# A nanobody against a Paenibacillus phosphatase

The nanobody covers a largely hydrophobic surface of the low molecular weight protein tyrosine phosphatase from Paenibacillus, where helices lie beside beta strands and polar loops form the rim. All structures and binding effects described here are computed predictions, not measurements.

Target: MKHILFVCTGNTCRSPMAEALLRKLATERGISLEVRSAGVAAMEGTSISHHAEAVLRDHEIYDSLTSSSLRSETVEWSDLILTLTGSHKQHVIHNFPHAADKTFTLKEFTEDDERYLRICRN

Starting binder: QVQLVESGGGLVQPGGSLRLSCAASGIPYFLYNAGWYRQAPGKQRELVARSNNDDITTYADSVKGRFTISRDNDKSTVYLQMNSLKPEDTAVYYCNIEGLSIGRFGYYESWGQGTQVTVSS

Structure prediction before any mutation:
């Protein structure tokens, strides 16, 4: 079982959307993975944004997601850390230097289009 | 955008062995399932062996114990070791890879062009 951790700032929009969408897609296609998300400046237990909830409802995801802070336990749990920006990547590497070789921006890791994650900027 | 290149087919006598290889190019990571299928003339394409992204394998009853699927994720290559080959194994063998595009949150599936395996005296 491969473990993926998405990281953004507050864990209220981009990273929880990425988590939920990837988990649903993997389940539908029979691809085995575990997904979590966290924020470099998250307040534990905060509800995700209304924009993120709306996107997830459009994909038939009705779970009540809450934010998690970025912790060493979750960093160690992960096989791959995908950050939404280079600033997030630098934060992860600065605070968890041992994770540097498994930490990438989403763009660096894939050359695919990141259009889904742009919703939270509007 | 995964491109698949199959190799290792050929002519072999009954009881012989072949190893098929399927090299994937692109950015396939550990998030893909791989399989080998075969199609004999006049027959439907059938599953031979499948390995999910956790390396849990499934085999057709007709090849179980003789064929072994494996993969090397670092080289993005999938293998089919075929032992104790029989004339009934004669077919075109196809590699299949399916997975997730993390950046697009999309599903993809790719097939190779096929490699001929012929088992004959």
């Amino acid at each position: 079982m491969k473990h993926i951790l998405f990281v953004c700032t507050g864990n209220t929009c981009r990273s929880p959307m990425a988590e939920a969408l990837l988990r649903k897609l993997a389940t539908e296609r029979g691809i085995s993975l575990e997904v979590r998300s966290a924020g470099v400046a998250a307040m534990e237990g905060t509800s995700i944004s209304h924009h993120a909830e709306a996107v997830l409802r459009d994909h038939e995801i009705y779970d009540s997601l809450t934010s998690s802070s970025l912790r060493s336990e979750t960093v160690e749990w992960s096989d791959l850390i995908l950050t939404l920006t280079g600033s997030h990547k630098q934060h992860v590497i600065h605070n968890f230097p041992h994770a540097a070789d498994k930490t990438f921006t989403l763009k660096e890791f894939t050359e695919d289009d990141e259009r889904y994650l742009r919703i939270c900027r509007n | 955008q995964v491109q698949l290149v199959e190799s290792g087919g050929g002519l072999v006598q009954p009881g012989g062995s072949l190893r098929l290889s399927c090299a994937a190019s692109g950015i396939p990571y550990f998030l893909y399932n791989a399989g080998w299928y075969r199609q004999a003339p006049g027959k439907q394409r059938e599953l031979v062996a499948r390995s999910n992204n956790d390396d849990i394998t499934t085999y057709a009853d007709s090849v179980k114990g003789r064929f072994t699927i494996s993969r090397d994720n670092d080289k993005s290559t999938v293998y089919l070791q075929m032992n104790s080959l029989k004339p009934e194994d004669t077919a075109v063998y196809y590699c299949n890879i399916e997975g997730l595009s993390i950046g697009r949150f999309g599903y993809y599936e790719s097939w190779g062009q096929g490699t001929q395996v012929t088992v004959s005296s």

Numbering is sequential along each chain, not by an antibody scheme. Mutations are always in the binder. At the start, its CDR1 lies against the target's strands, CDR2 hydrogen-bonds to loops at the rim, and CDR3 reaches across the helices. Each mutant is built on, and compared with, the best design so far.

## Mutant 1

Problem: What does L31I+F105V+G106M, in CDR1 and CDR3, do to the starting design?

Solution: The predicted effect is neutral, and the starting design stays. Binder Phe105 touches target Ala18, Leu21, Leu22, Tyr116 and Leu117, while the smaller valine keeps only the leucines at 21 and 22. Ile31 trades target Ile4 for Lys2 and Leu33, and Met106, like the glycine, just grazes target Leu25. Some hydrophobic reshuffling appears tolerable.

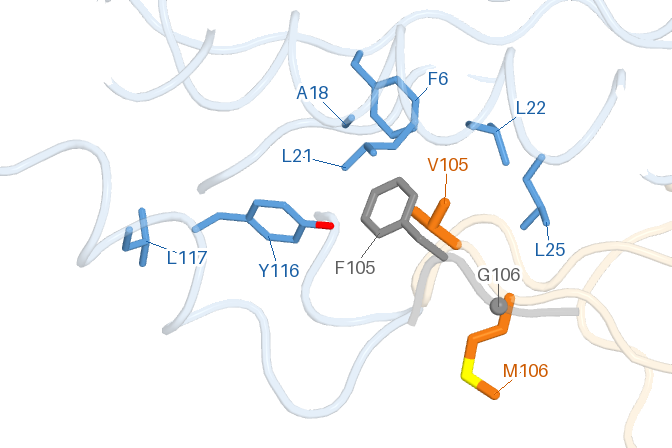
F105V and G106M near target Leu21, Leu22 and Leu25, with old side chains gray, new ones orange and target residues blue. In every panel, a dashed line is a polar contact in that particular model; the description keeps to bonds found in a majority of the models.

## Mutant 2

Problem: How does S101N+R104Y, both in CDR3, fare?

Solution: Again the predicted effect is neutral, so neither mutation is kept. Binder Arg104 lies against target Asp112 and Asp113, whereas tyrosine only brushes Thr110. The positive charge seems dispensable here, despite its acidic neighbors. Position 101 makes no lasting contact with either side chain.

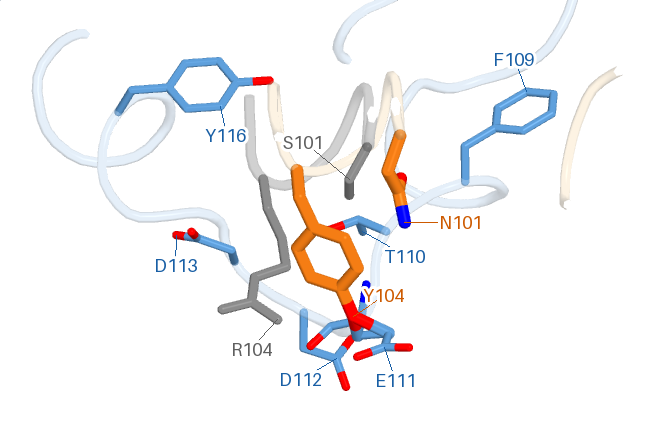
R104Y and S101N near target Thr110, Asp112 and Asp113.

## Mutant 3

Problem: What follows from G106S+Y107I, at adjacent CDR3 positions?

Solution: The predicted effect is strongly negative, and no reliable binding arrangement emerges. Binder Gly106 hardly touches target Leu25, but Tyr107 rests against target Arg29. An aromatic ring suits arginine's flat, charged group, so its loss is a plausible cause, though unproven in a double mutant.

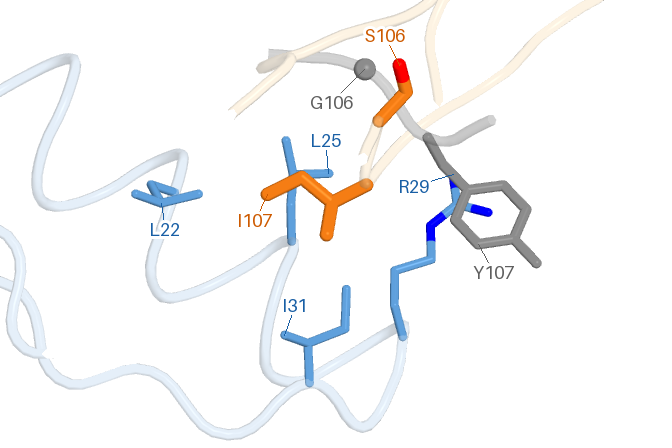
Y107I and G106S near target Leu25 and Arg29.

## Mutant 4

Problem: What happens with I27L+L100S+G103D, spanning CDR1 and CDR3?

Solution: This mutant has a strongly negative predicted effect and cannot be placed confidently. Binder Leu100 nestles against target Leu25, Ala26 and Ile31, a greasy patch that a small, polar serine would cover poorly. Asp103 may also bring negative charge close to target Asp113 and Glu114. Binder Ile27 has no steady contact to lose.

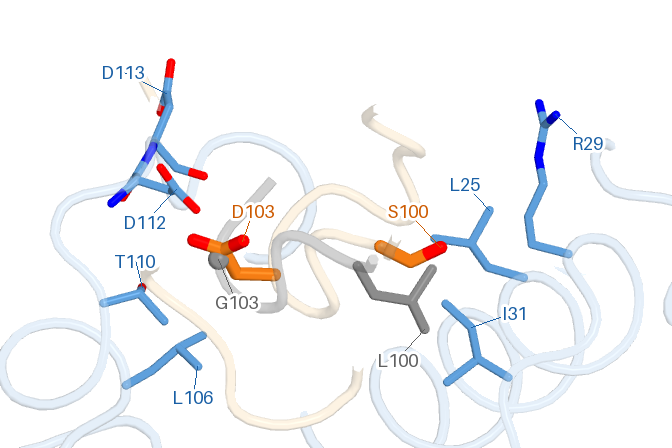
L100S and G103D, laid onto the earlier design's pose, near target Leu25, Ile31 and Asp113.

## Mutant 5

Problem: How does D54V+I102K+Y107F, in CDR2 and CDR3, compare?

Solution: A strongly negative effect is predicted, with no dependable pose. Binder Ile102 sits among target Phe6, Leu82 and Phe109, where burying a charged lysine would probably be costly. Valine also lacks the side-chain hydrogen bonding that binder Asp54 offers target Met1 and Ser32, and Phe107 lacks tyrosine's hydroxyl.

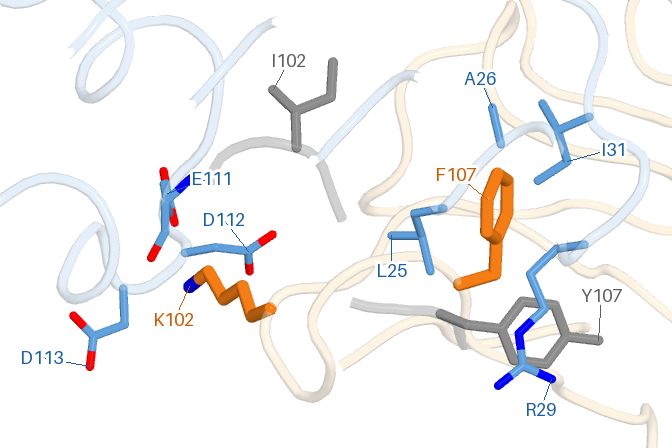
I102K and Y107F, laid onto the earlier design's pose, with target Arg29, Ile31 and Glu111.

## Mutant 6

Problem: What comes of Y29W+F30M+N33S, all in CDR1?

Solution: The predicted effect is sharply negative, and the binder's placement becomes uncertain. In the starting design, binder Tyr29 and Phe30 cover target Leu80, with Tyr29 also reaching Phe109 and Phe30 reaching Lys2. Binder Asn33 hydrogen-bonds to the backbone of target Gly30. Reshaping both rings and shortening the asparagine could disturb any of these.

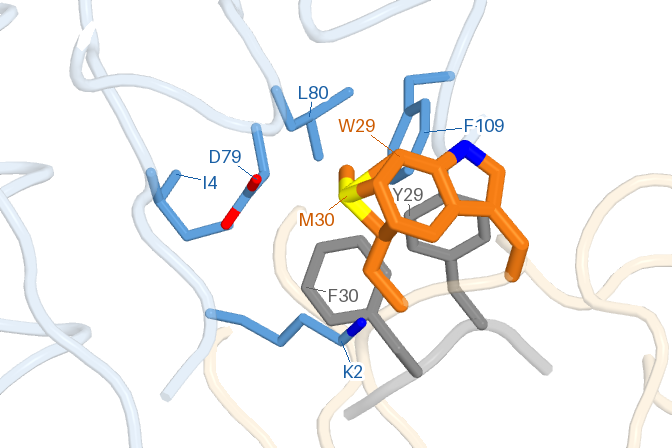
Y29W and F30M near target Lys2, Leu80 and Phe109.

## Mutant 7

Problem: What does N53E+F105V+Y107F, in CDR2 and CDR3, do?

Solution: Here the predicted effect is strongly negative, without a trustworthy pose. F105V was tolerated in mutant 1, so suspicion falls more on its companions. Binder Asn53 hydrogen-bonds to the backbone of target Ser32, and the longer glutamate, unable to donate a hydrogen bond, may not substitute. The hydroxyl of binder Tyr107 is also lost.

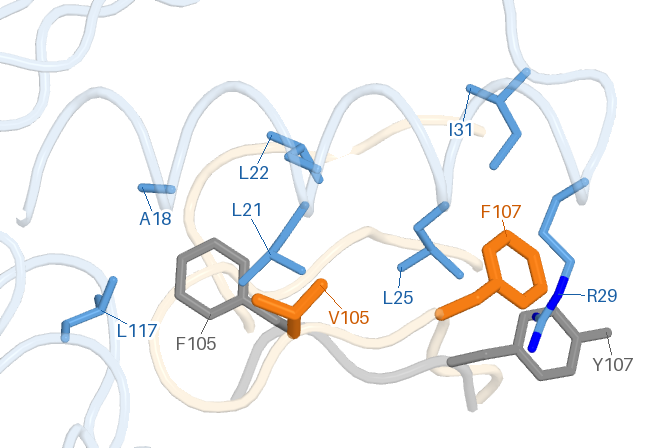
F105V and Y107F near target Leu21, Leu22 and Arg29.

## Mutant 8

Problem: How does Y29F+S101N+G106S, in CDR1 and CDR3, fare?

Solution: The predicted effect is strongly positive, making this the best design so far. Binder Phe29 gives up tyrosine's contacts with target Leu80 and Phe109, while binder Pro28 and Leu31 now meet Phe109. The backbone of binder Asn53 gains a hydrogen bond to target Lys2, though binder Asp54 loses its bond to Ser32.

Asn101 and Ser106 only skim target Thr110 and Leu25, respectively. CDR1 may be settling into a better fit, but no mutation can be credited alone. The presence of G106S here also points toward Y107I as the trouble in mutant 3.

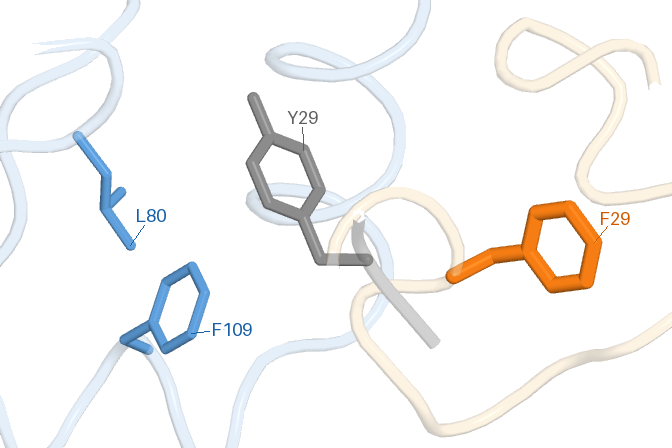
Y29F near target Leu80 and Phe109.

## Mutant 9

Problem: With Phe29, Asn101 and Ser106 carried forward, what does P28G+L100M do?

Solution: Its predicted effect is strongly negative. Binder Met100 reaches the same residues as leucine: target Leu22, Leu25, Ala26, Ile31 and Leu33. Gly28 loses most of proline's contact with target Phe109 and Tyr116, although binder Ile27 now touches Phe109. The bond from binder Asn53 to Lys2 disappears. Both replacements are more flexible, which may make ordering the loops costlier.

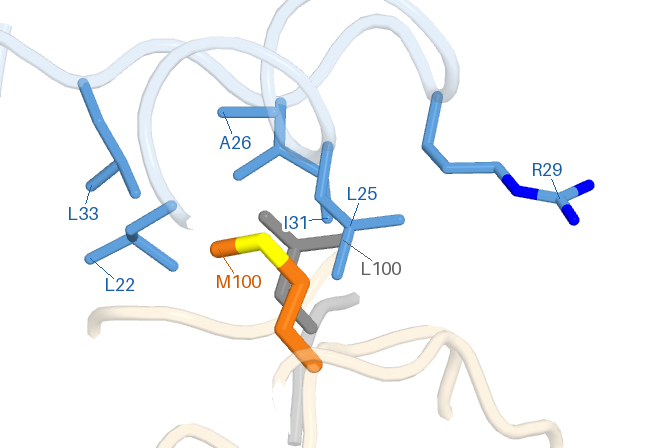
L100M near target Leu22, Leu25, Ile31 and Leu33.

## Mutant 10

Problem: What follows from F105M+Y107W, in CDR3?

Solution: The predicted effect is negative by a wide margin. Yet binder Met105 keeps target Ala18, Leu21 and Leu22 while adding Leu25 and Tyr116, and Trp107 keeps Arg29 while adding target Ile31. In CDR2, the hydrogen bond to target Lys2 gives way to one with Ser32. These contacts do not explain the drop.

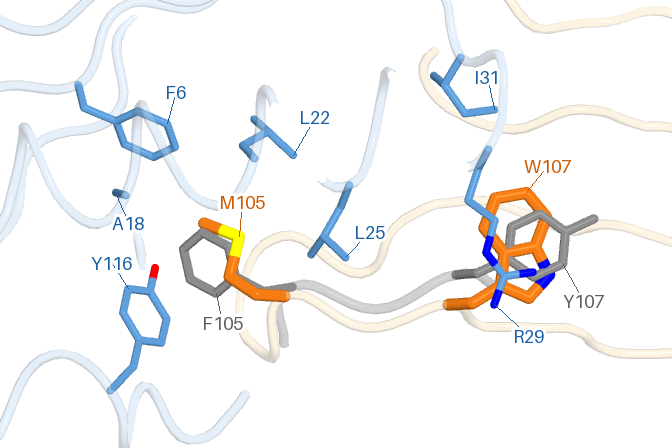
F105M and Y107W near target Leu22, Leu25, Arg29 and Ile31.

## Mutant 11

Problem: How does P28I+L100F+Y107I, across CDR1 and CDR3, compare?

Solution: A strongly negative effect is predicted, and the complex has no well-defined arrangement. Phenylalanine may fit poorly in the target hollow around Leu25 that binder Leu100 fills. The mutant also removes proline from target Phe109 and tyrosine from Arg29, so the causes cannot be separated.

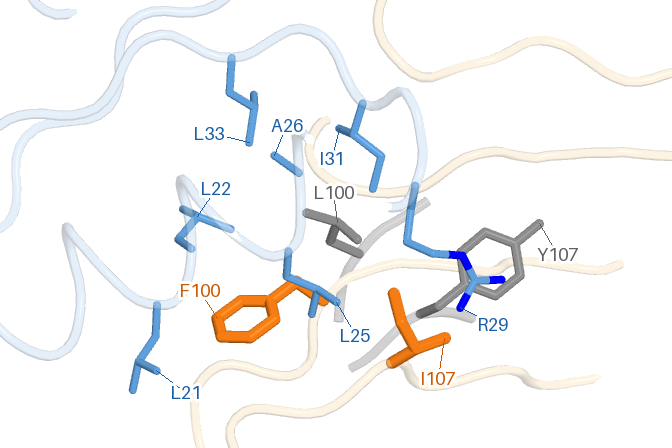
L100F and Y107I near target Leu25, Arg29 and Ile31.

## Mutant 12

Problem: What happens with F30M+N101T+Y107D, also in CDR1 and CDR3?

Solution: The predicted effect is heavily negative, with no convincing pose. Binder Phe30 now lies against target Lys2, Ile119 and Cys120, and methionine offers no flat ring there. Binder Asn101 has little contact to lose. Asp107 could in principle pair with target Arg29, but opposite charge does not rescue this combination.

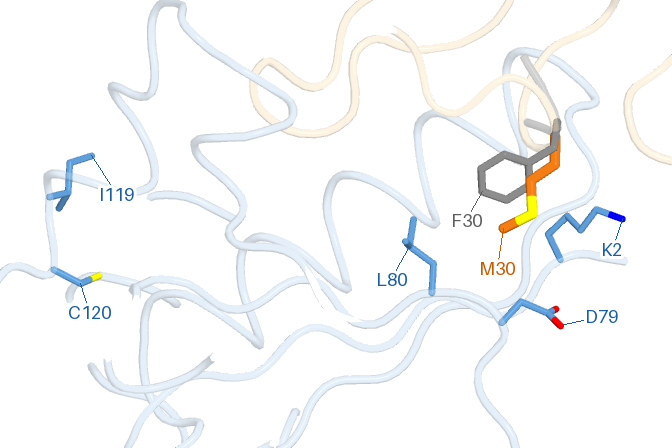
F30M near target Lys2, Ile119 and Cys120.

## Mutant 13

Problem: What does G26W+N53D+S106D, with a mutation in each CDR, do?

Solution: For this mutant the predicted effect is strongly negative, and placement is unreliable. Aspartate matches binder Asn53 in size but lacks its amide, which may break the bond to the backbone of target Ser32, as suspected for glutamate. Asp106 would put charge near target Leu25, and Trp26 adds bulk where glycine just brushes target Asp113.

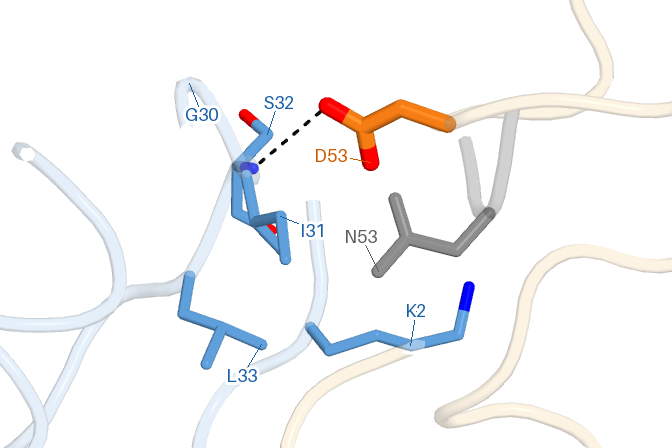
N53D near target Lys2 and Ser32.

## Mutant 14

Problem: How does F30W+D54N, in CDR1 and CDR2, fare?

Solution: The predicted effect is positive, and this becomes the best design so far. Binder Trp30 keeps target Lys2 and exchanges Ile119 and Cys120 for Asp79 and Leu80. Asn54, like aspartate, touches target Met1 and hydrogen-bonds to its backbone. Binder Phe105 gains target Phe6, while Asn53 loses its bond to Lys2. The broader ring may suit the strand edge, though removing the charge at 54 could also help.

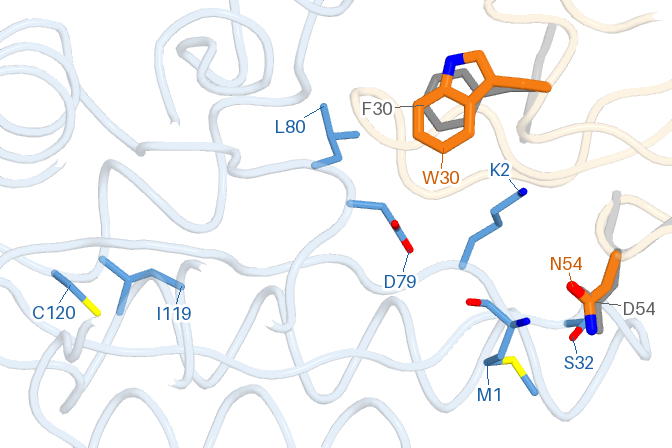
F30W and D54N near target Met1, Lys2, Asp79 and Leu80.

## Mutant 15

Problem: With Trp30 and Asn54 carried forward, what comes of N54D+S106T+Y107L?

Solution: The predicted effect is strongly negative. Binder Asp54 still bonds to the backbone of target Met1, Thr106 still grazes Leu25, and Leu107 touches both Leu25 and Arg29. Elsewhere some contacts form, but binder Trp30 loses target Asp79, Ile102 loses Phe6, and Phe105 loses Leu21. This suggests a shift that loosens the hydrophobic center.

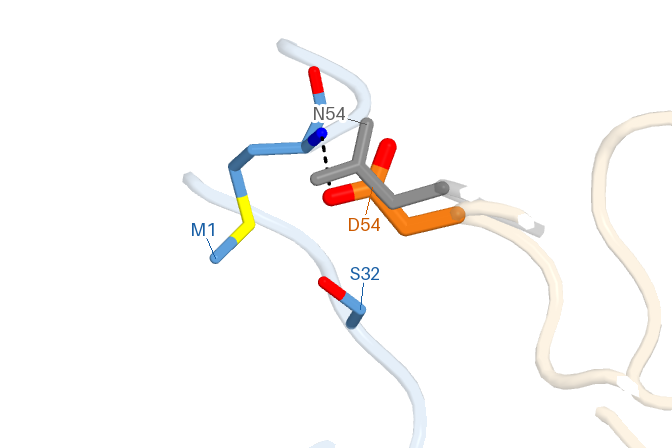
N54D near target Met1 and Ser32.

## Mutant 16

Problem: What does L31I+L100W, in CDR1 and CDR3, do?

Solution: A strongly negative effect is predicted, with no reliable pose. Tryptophan is probably too large for binder Leu100's hollow among target Leu22, Leu25 and Leu33. L31I was tolerated in mutant 1, but binder Leu31 now touches target Lys2 and Phe109, so that tolerance may not carry over.

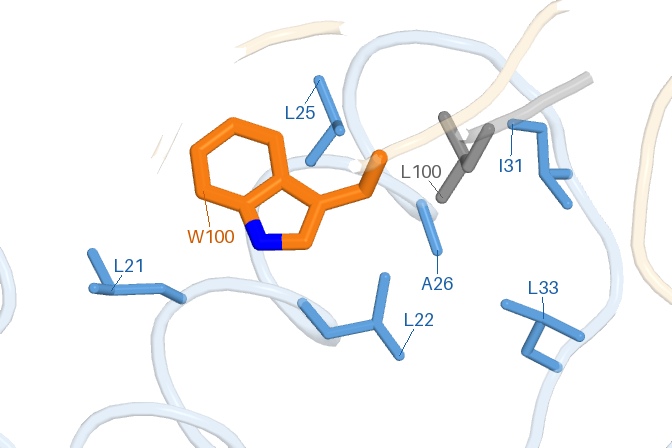
L100W near target Leu22, Leu25, Ile31 and Leu33.

## What this target wants from a binder

The best design overall is mutant 14, carrying Y29F+F30W+D54N+S101N+G106S. Its predicted effect relative to the start is strongly positive, and its interface is confidently modelled.

Final binder: QVQLVESGGGLVQPGGSLRLSCAASGIPFWLYNAGWYRQAPGKQRELVARSNNNDITTYADSVKGRFTISRDNDKSTVYLQMNSLKPEDTAVYYCNIEGLNIGRFSYYESWGQGTQVTVSS

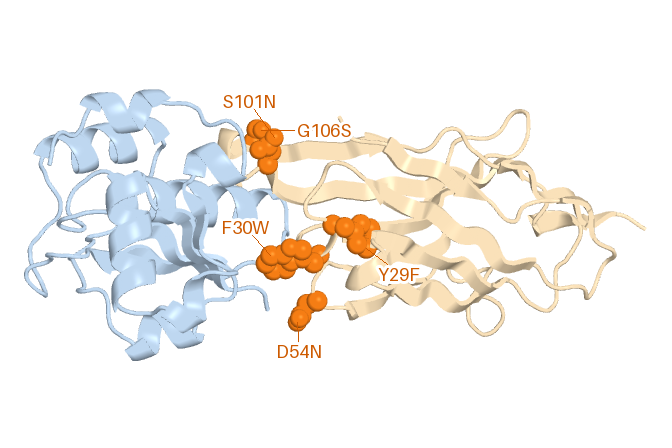
The final complex, with the target pale blue, the binder pale orange and side chains differing from the start as orange spheres.

The predictions favor a hydrophobic CDR3, with binder Leu100, Ile102 and Phe105 gathered around target Leu22, and Tyr107 against target Arg29. Every mutant replacing Leu100 or Tyr107 does much worse, although always alongside other mutations. Position 105 can accept valine in at least one setting. Binder Arg104 forms a salt bridge with target Glu111 in the final model, but was replaceable earlier.

In CDR1, the predictions favor Pro28 and Leu31 against target Phe109, phenylalanine at 29, and an aromatic ring at 30, with tryptophan spanning target Lys2, Asp79 and Leu80. In CDR2, they favor neutral amides, Asn53 and Asn54, bonding to the backbone of target Ser32 and Met1.

They argue against resizing Leu100, placing charge at 102, making 53 acidic, and assuming that a side chain touching more of the target makes a better design.